Engineer: The target is a DsrE family protein from Gammaproteobacteria: MGETLHYHRILLVRARPGSDASLRGQRRVEAWRNEKARMLVFFHGEGVEHADGEPSTAWRRLAGWHGVSLAVCSGSWIRRHDQPPPEPFVLSSLVEFWNVAIDAREVACFGVADDG

The starting nanobody, numbered sequentially, is: QVQLVESGGGLVQPGGSLRLSCVDSRSLLSVSVANWYRQAPGKERELVAALLSDGRALYADSVKGRFTISRDNAKNTVYLQMRDLKPEDTAVYYCNLRYPGNFPGGPWGQGTQVTVSS

Predicted starting complex, target first:
Amino acid sequence: MGETLHYHRILLVRARPGSDASLRGQRRVEAWRNEKARMLVFFHGEGVEHADGEPSTAWRRLAGWHGVSLAVCSGSWIRRHDQPPPEPFVLSSLVEFWNVAIDAREVACFGVADDG
Amino acid sequence: QVQLVESGGGLVQPGGSLRLSCVDSRSLLSVSVANWYRQAPGKERELVAALLSDGRALYADSVKGRFTISRDNAKNTVYLQMRDLKPEDTAVYYCNLRYPGNFPGGPWGQGTQVTVSS
Repeated sequence: MGETLHYHRILLVRARPGSDASLRGQRRVEAWRNEKARMLVFFHGEGVEHADGEPSTAWRRLAGWHGVSLAVCSGSWIRRHDQPPPEPFVLSSLVEFWNVAIDAREVACFGVADDG
Repeated sequence: QVQLVESGGGLVQPGGSLRLSCVDSRSLLSVSVANWYRQAPGKERELVAALLSDGRALYADSVKGRFTISRDNAKNTVYLQMRDLKPEDTAVYYCNLRYPGNFPGGPWGQGTQVTVSS
């Protein structure tokens, strides 16, 4: 069995690109990088659109920094796209997300329903 | 440590077929996404096929209609059936299985070489 990675900070992004909630999420990741913590950004629902096309540029830049991992909910993705997401976005699931989130120091969620 | 073993590669003529296998010591029943990646010399590794636990699959546009990903839980094996192979498909092919709690990628096997040449 592979070693389970511990993520100090986890961001759940459910808001589509360009929304105020999504911009707050990106700024949260930037603030967390100063902590040098291992971070997971997990895209769910409409948030998976961050991995498609132009919106992915800012996230890919962030993933070039140490300790930032990007994951896309596979169920949410396949409902919207018929090809895999580009590197470095990894197809994953809510089950995988929650298994690592229970040990995180902080979990933030952006893009609840009606959050723009 | 988990040991993924890919096999089934080889040298094949354009238009030919190969079936790749990925065997893991662990049960596939807990795998949320089974993936096949490939990496050609001088290129970035790319995800070419993914199979979700509910049976739905995704394919890169370059292989859609020619490759089929599948799994046999009783044999703990994931397959990539490749048909109508083209020189552009030449690469080392890697299997990657997503188990609960493992982020990001890995483990990776050694891969299996597919060479399509006339």

Analyst: All structures and binding effects here are computed estimates, untested by experiment.

Engineer: What does phenylalanine in place of Tyr59, in the binder's CDR2, do?

Analyst: Predicted affinity is essentially unchanged. Either ring only grazes the target's Asp82, Gln83 and Pro84, so the hydroxyl appears to matter little. The starting design remains the incumbent.

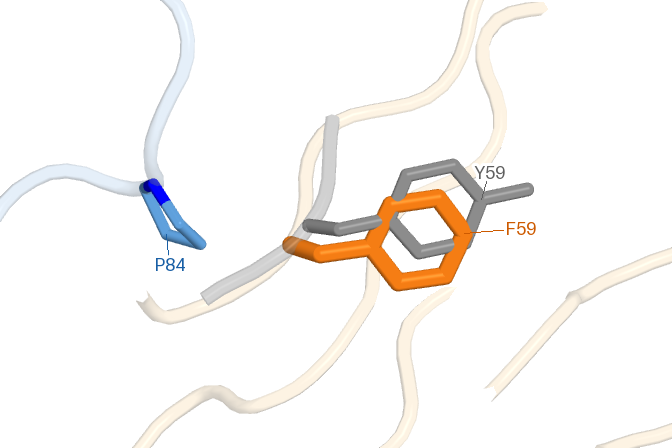
Phenylalanine in place of Tyr59 near target Pro84, with old side chains gray, new ones orange and target residues blue. In every panel, a dashed line is a polar contact in that particular model; the text counts only contacts that most of the models share.

Engineer: And glycine in place of Arg26 in CDR1, with tyrosine in place of Phe103 in CDR3?

Analyst: Predicted affinity decreases sharply, and no reliable binding arrangement emerges. Arg26 only brushed the target's Met1, whereas Phe103 nestled among its Tyr7, Leu40, Ala71, Ser92, Glu96 and Val100. Either replacement could be responsible.

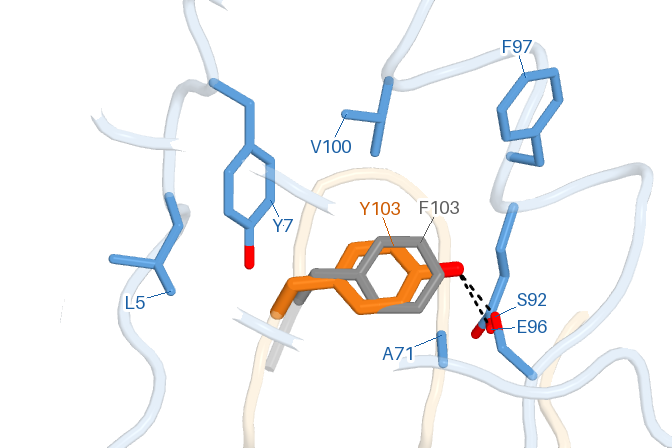
Tyrosine in place of Phe103, with target Tyr7, Ala71, Ser92 and Glu96.

Engineer: Next, CDR1 takes glycine in place of Ser32 and alanine in place of Val33.

Analyst: The pair is predicted to diminish binding greatly, leaving the complex uncertain. Ser32 hydrogen-bonded to the target's Glu96, and Val33 rested against its Leu91. Trimming both probably sacrifices a polar and a hydrophobic contact.

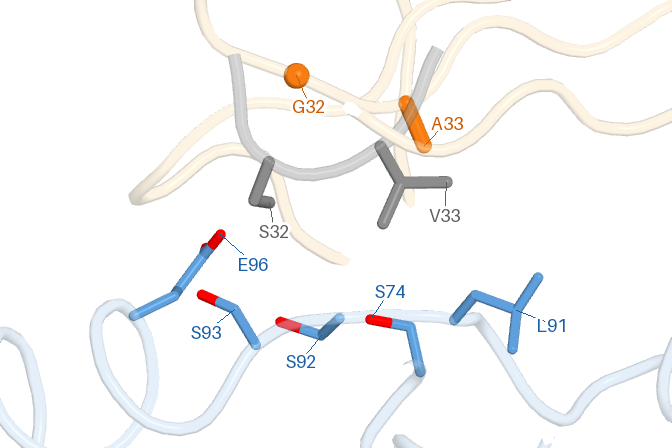
Glycine in place of Ser32 and alanine in place of Val33, near target Leu91 and Glu96.

Engineer: What about tyrosine in place of Arg26 and alanine in place of Tyr99?

Analyst: Predicted affinity decreases steeply, with no dependable placement. The original residues only skimmed the target's Met1 and Glu96, respectively, so contacts don't explain the loss.

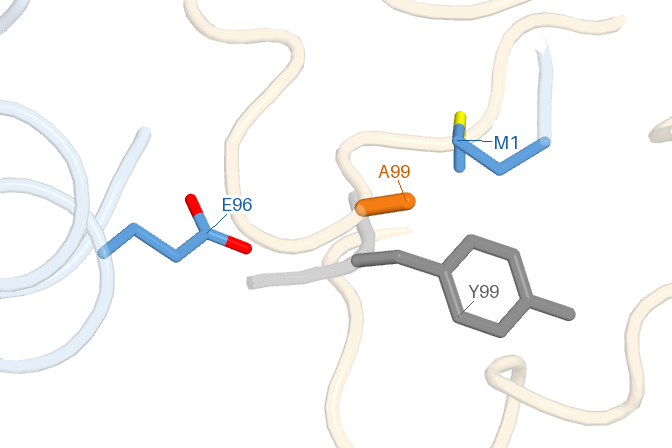
Alanine in place of Tyr99, with target Met1 and Glu96.

Engineer: Suppose we put isoleucine in place of Arg56 and leucine in place of Arg98?

Analyst: That is predicted to diminish binding severely, and the arrangement becomes unclear. Arg56 lay against the target's Ile78, near the similarly charged Arg79. Arg98 formed a salt bridge with the target's Glu96, which leucine cannot make. That loss is a plausible but unisolated cause.

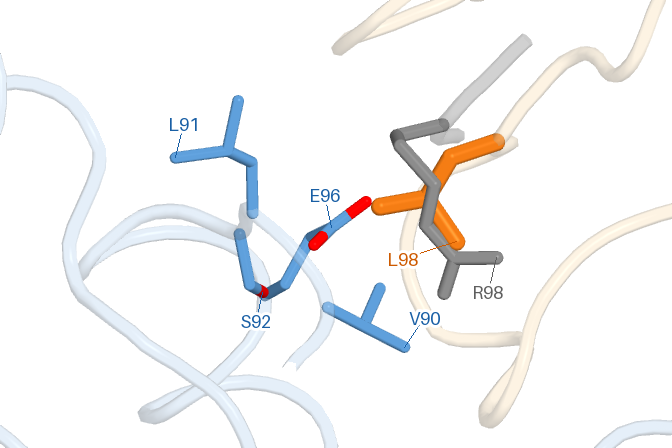
Leucine in place of Arg98, near target Val90, Leu91 and Glu96.

Engineer: How does tyrosine in place of Ala50, in CDR2, fare?

Analyst: Predicted affinity decreases dramatically, without a trustworthy complex. Alanine just reached the target's Leu91, and a large ring may not fit there. The starting design is still the incumbent.

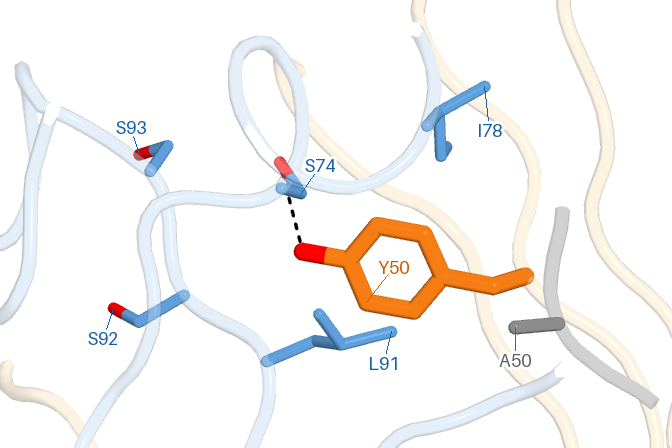
Tyrosine in place of Ala50, near target Ser74, Ile78 and Leu91.

Engineer: And arginine in place of Pro104, in CDR3?

Analyst: It is predicted to boost binding and becomes the incumbent. Local contacts don't explain why: proline's packing against the target's Leu5 disappears, and arginine approaches the positive Arg38 of the target. The benefit may arise elsewhere. Framework Tyr37 now touches and hydrogen-bonds to target Glu87, binder Leu52 reaches target Leu91, and binder Arg56 moves clear of target Arg79.

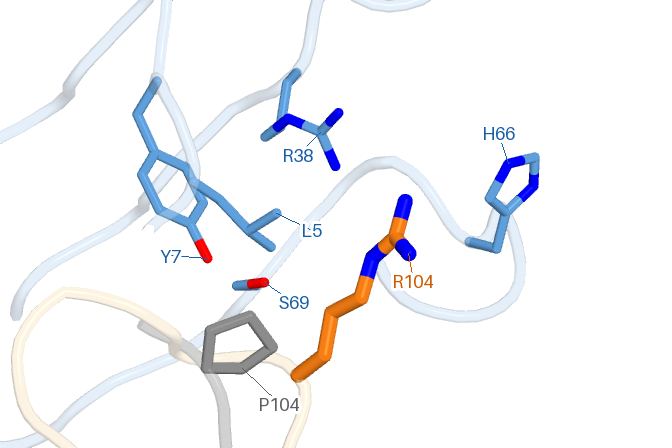
Arginine in place of Pro104, with target Leu5, Tyr7 and Arg38.

Engineer: The next round has tyrosine in place of Arg98 and serine in place of Arg104.

Analyst: Predicted affinity decreases substantially. Tyrosine keeps contact with the target's Val90 but loses arginine's salt bridge to Glu96 and hydrogen bond to the Leu91 backbone. Serine makes only glancing contacts, and binder Tyr37 loses its hydrogen bond. The Glu96 pairing again looks valuable, though both replacements could contribute.

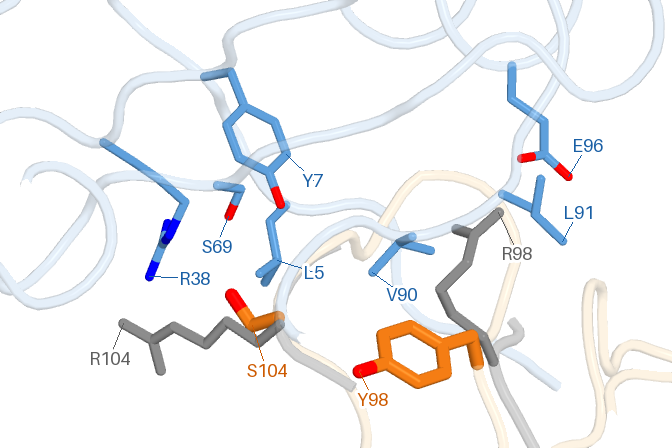
Tyrosine in place of Arg98 and serine in place of Arg104, near target Leu5, Leu91 and Glu96.

Engineer: What follows from arginine in place of Pro100 and lysine in place of Arg104?

Analyst: Predicted affinity increases, and both carry forward. Arg100 lies against the target's Glu96, which proline hardly reached, putting positive charge by an acidic residue. Lys104 restores packing with target Leu5, though it remains near target Arg38. Either or both may help.

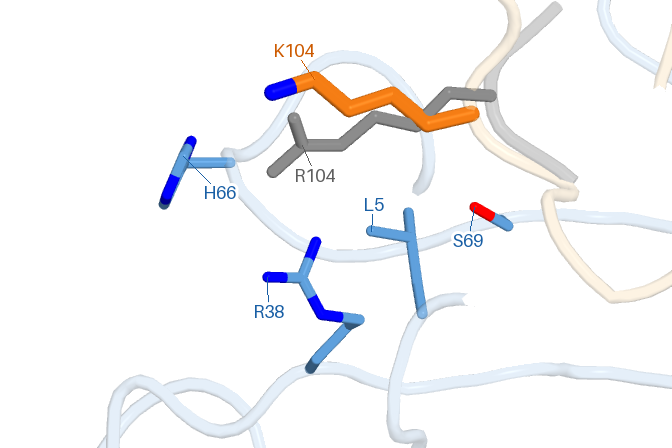
Lysine in place of Arg104, with target Leu5 and Arg38.

Engineer: Then leucine in place of Asn102, in the same loop?

Analyst: This is predicted to diminish binding. Leucine contacts the target's Glu3 and Leu5 but cannot reproduce asparagine's hydrogen bond to the Glu3 backbone. Binder Gly101 also loses its backbone bond with target Leu5, suggesting that asparagine helps align the loop.

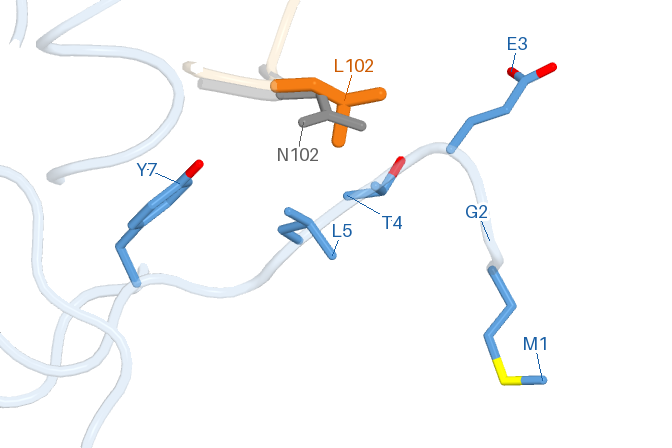
Leucine in place of Asn102, beside target Glu3 and Leu5.

Engineer: What does valine in place of Phe103 do?

Analyst: Predicted affinity decreases drastically, and no convincing complex forms. Valine is hydrophobic but probably too short to span the ring's site between the target's Tyr7, Leu40, Ala71 and Val100.

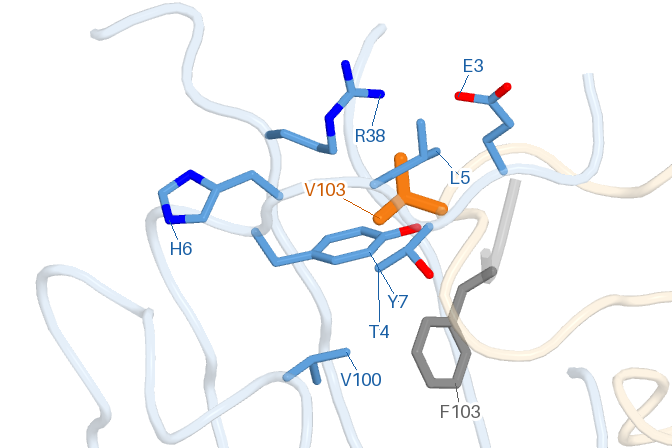
Valine in place of Phe103, overlaid on the incumbent's pose, near target Leu5, Tyr7 and Val100.

Engineer: And leucine in place of Arg100, with arginine in place of Phe103?

Analyst: Together they are predicted to diminish binding heavily. Leucine trades the target's Glu96 for Val95. Arg103 merely brushes target Thr4, losing the ring's packing and the backbone hydrogen bond to target Tyr7. A charged side chain likely suits that mostly hydrophobic site poorly.

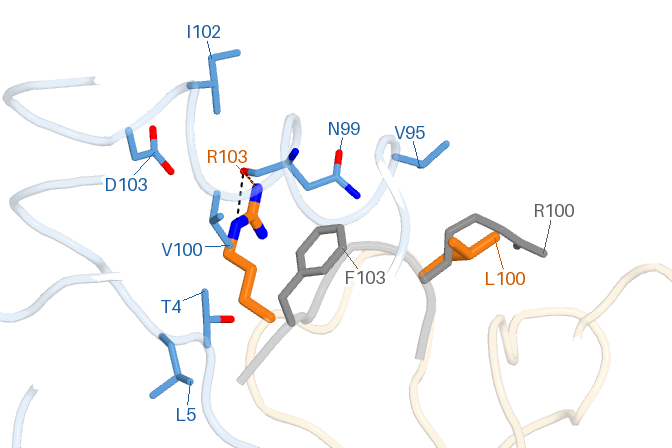
Leucine in place of Arg100 and arginine in place of Phe103, with the old binder overlaid on the new pose, near target Thr4 and Val95.

Engineer: How about asparagine in place of Leu52 and arginine in place of Gly106?

Analyst: Predicted affinity decreases sharply, leaving the placement unresolved. Leu52 sat against the target's Ser74 and Leu91, where a polar amide may fit less well. Gly106 had no consistent target contact, but replacing it could alter the shape of CDR3.

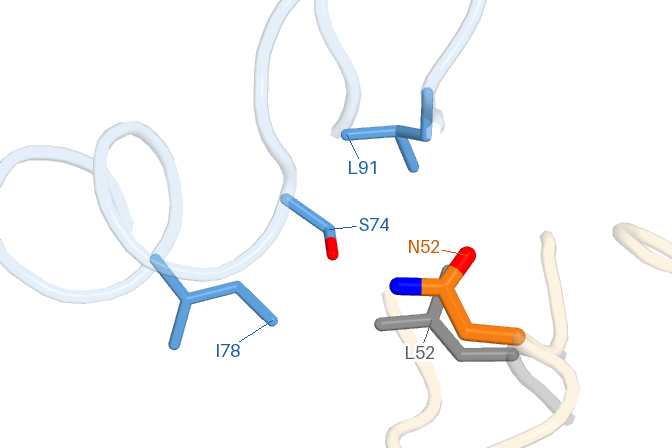
Asparagine in place of Leu52, overlaid on the incumbent's pose, near target Ser74, Ile78 and Leu91.

Engineer: Next comes tryptophan in place of Leu58, with asparagine in place of Arg100.

Analyst: There is a large decrease in predicted affinity. Tryptophan keeps leucine's contacts with the target's Ile78, Asp82, Gln83 and Pro84 but misses Leu91, while asparagine only grazes Glu96. Binder Lys64 also loses its hydrogen bond to the target's Asp82 backbone. Added bulk, lost charge or both may be responsible.

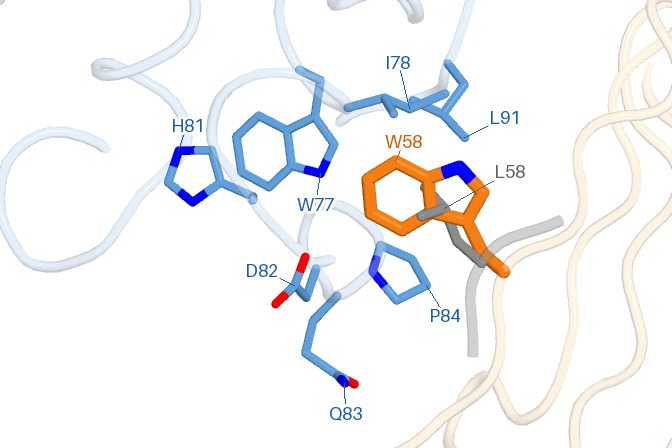
Tryptophan in place of Leu58, with target Ile78, Asp82, Pro84 and Leu91.

Engineer: What of proline in place of Ala50 and tyrosine in place of Phe103?

Analyst: The combination is predicted to boost binding and becomes the incumbent. Compact, nonpolar proline fits against the target's Pro84 and Leu91. Tyrosine keeps phenylalanine's contacts except target Val100 and adds a hydrogen bond to target Ser92. Neither earns sole credit. Tyrosine's earlier poor showing may reflect the accompanying glycine at position 26 or the different CDR3.

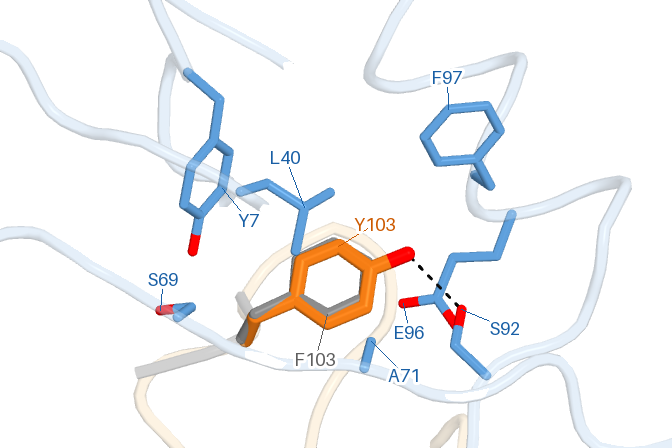
Tyrosine in place of Phe103, among target Tyr7, Leu40, Ala71 and Ser92.

Engineer: And lysine in place of Arg98, with asparagine in place of Tyr99?

Analyst: Predicted affinity decreases. Lysine preserves the salt bridge to the target's Glu96 but loses the hydrogen bond to its Leu91 backbone. Asparagine, like tyrosine, touches target Gly2, while binder Tyr37 loses its bond to target Glu87. Charge alone may not substitute for arginine's branched hydrogen-bonding group, although the paired replacement leaves that uncertain.

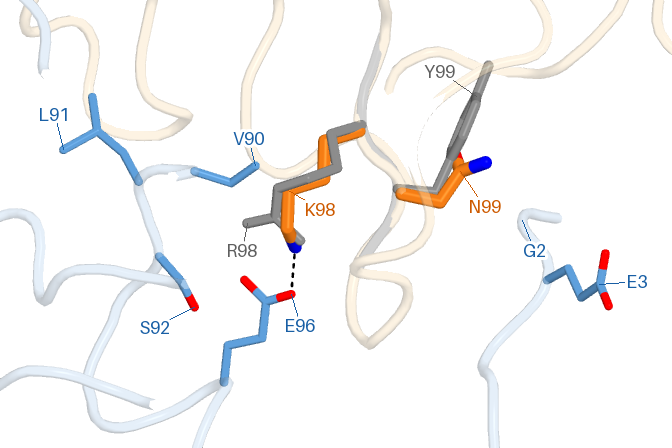
Lysine in place of Arg98 and asparagine in place of Tyr99, near target Gly2, Leu91 and Glu96.

Engineer: Which design is best overall?

Analyst: The incumbent, with Pro50, Arg100, Tyr103 and Lys104, has far higher predicted affinity than the start and a confidently modeled interface: QVQLVESGGGLVQPGGSLRLSCVDSRSLLSVSVANWYRQAPGKERELVAPLLSDGRALYADSVKGRFTISRDNAKNTVYLQMRDLKPEDTAVYYCNLRYRGNYKGGPWGQGTQVTVSS

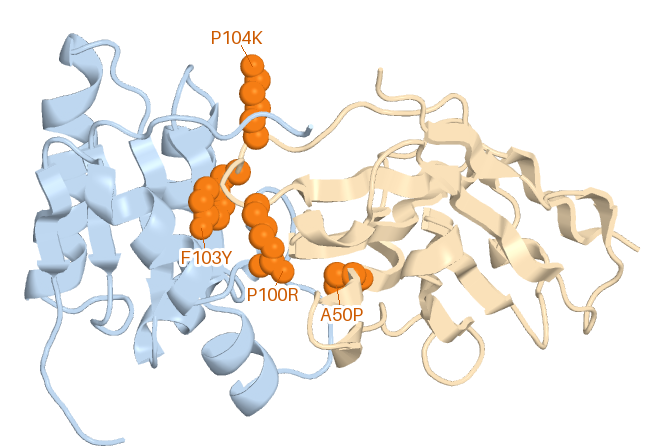
The final complex, with the target pale blue, the binder pale orange and the changed side chains as orange spheres.

Engineer: What does this target want from a binder?

Analyst: The predictions favor an aromatic ring at binder position 103, against the target's Tyr7, Leu40, Ala71 and Ser92. Beside it, Asn102 and Gly101 bond to the backbone near the target's N-terminus, and Lys104 lies against target Leu5. The target's Glu96 appears best served by Arg98's salt bridge and Ser32's hydrogen bond.

Modestly sized nonpolar side chains, Val33, Pro50, Leu52 and Leu58, cover the target's patch of Ile78, Pro84 and Leu91. Framework Tyr37 and Lys64 supply polar partners for target Glu87 and Asp82.

The predictions most directly disfavor a bulky ring at binder position 50, leucine at 102 and valine at 103. Paired replacements also suggest avoiding a charge at 103 and keeping the arginines at 26, 98 and 100.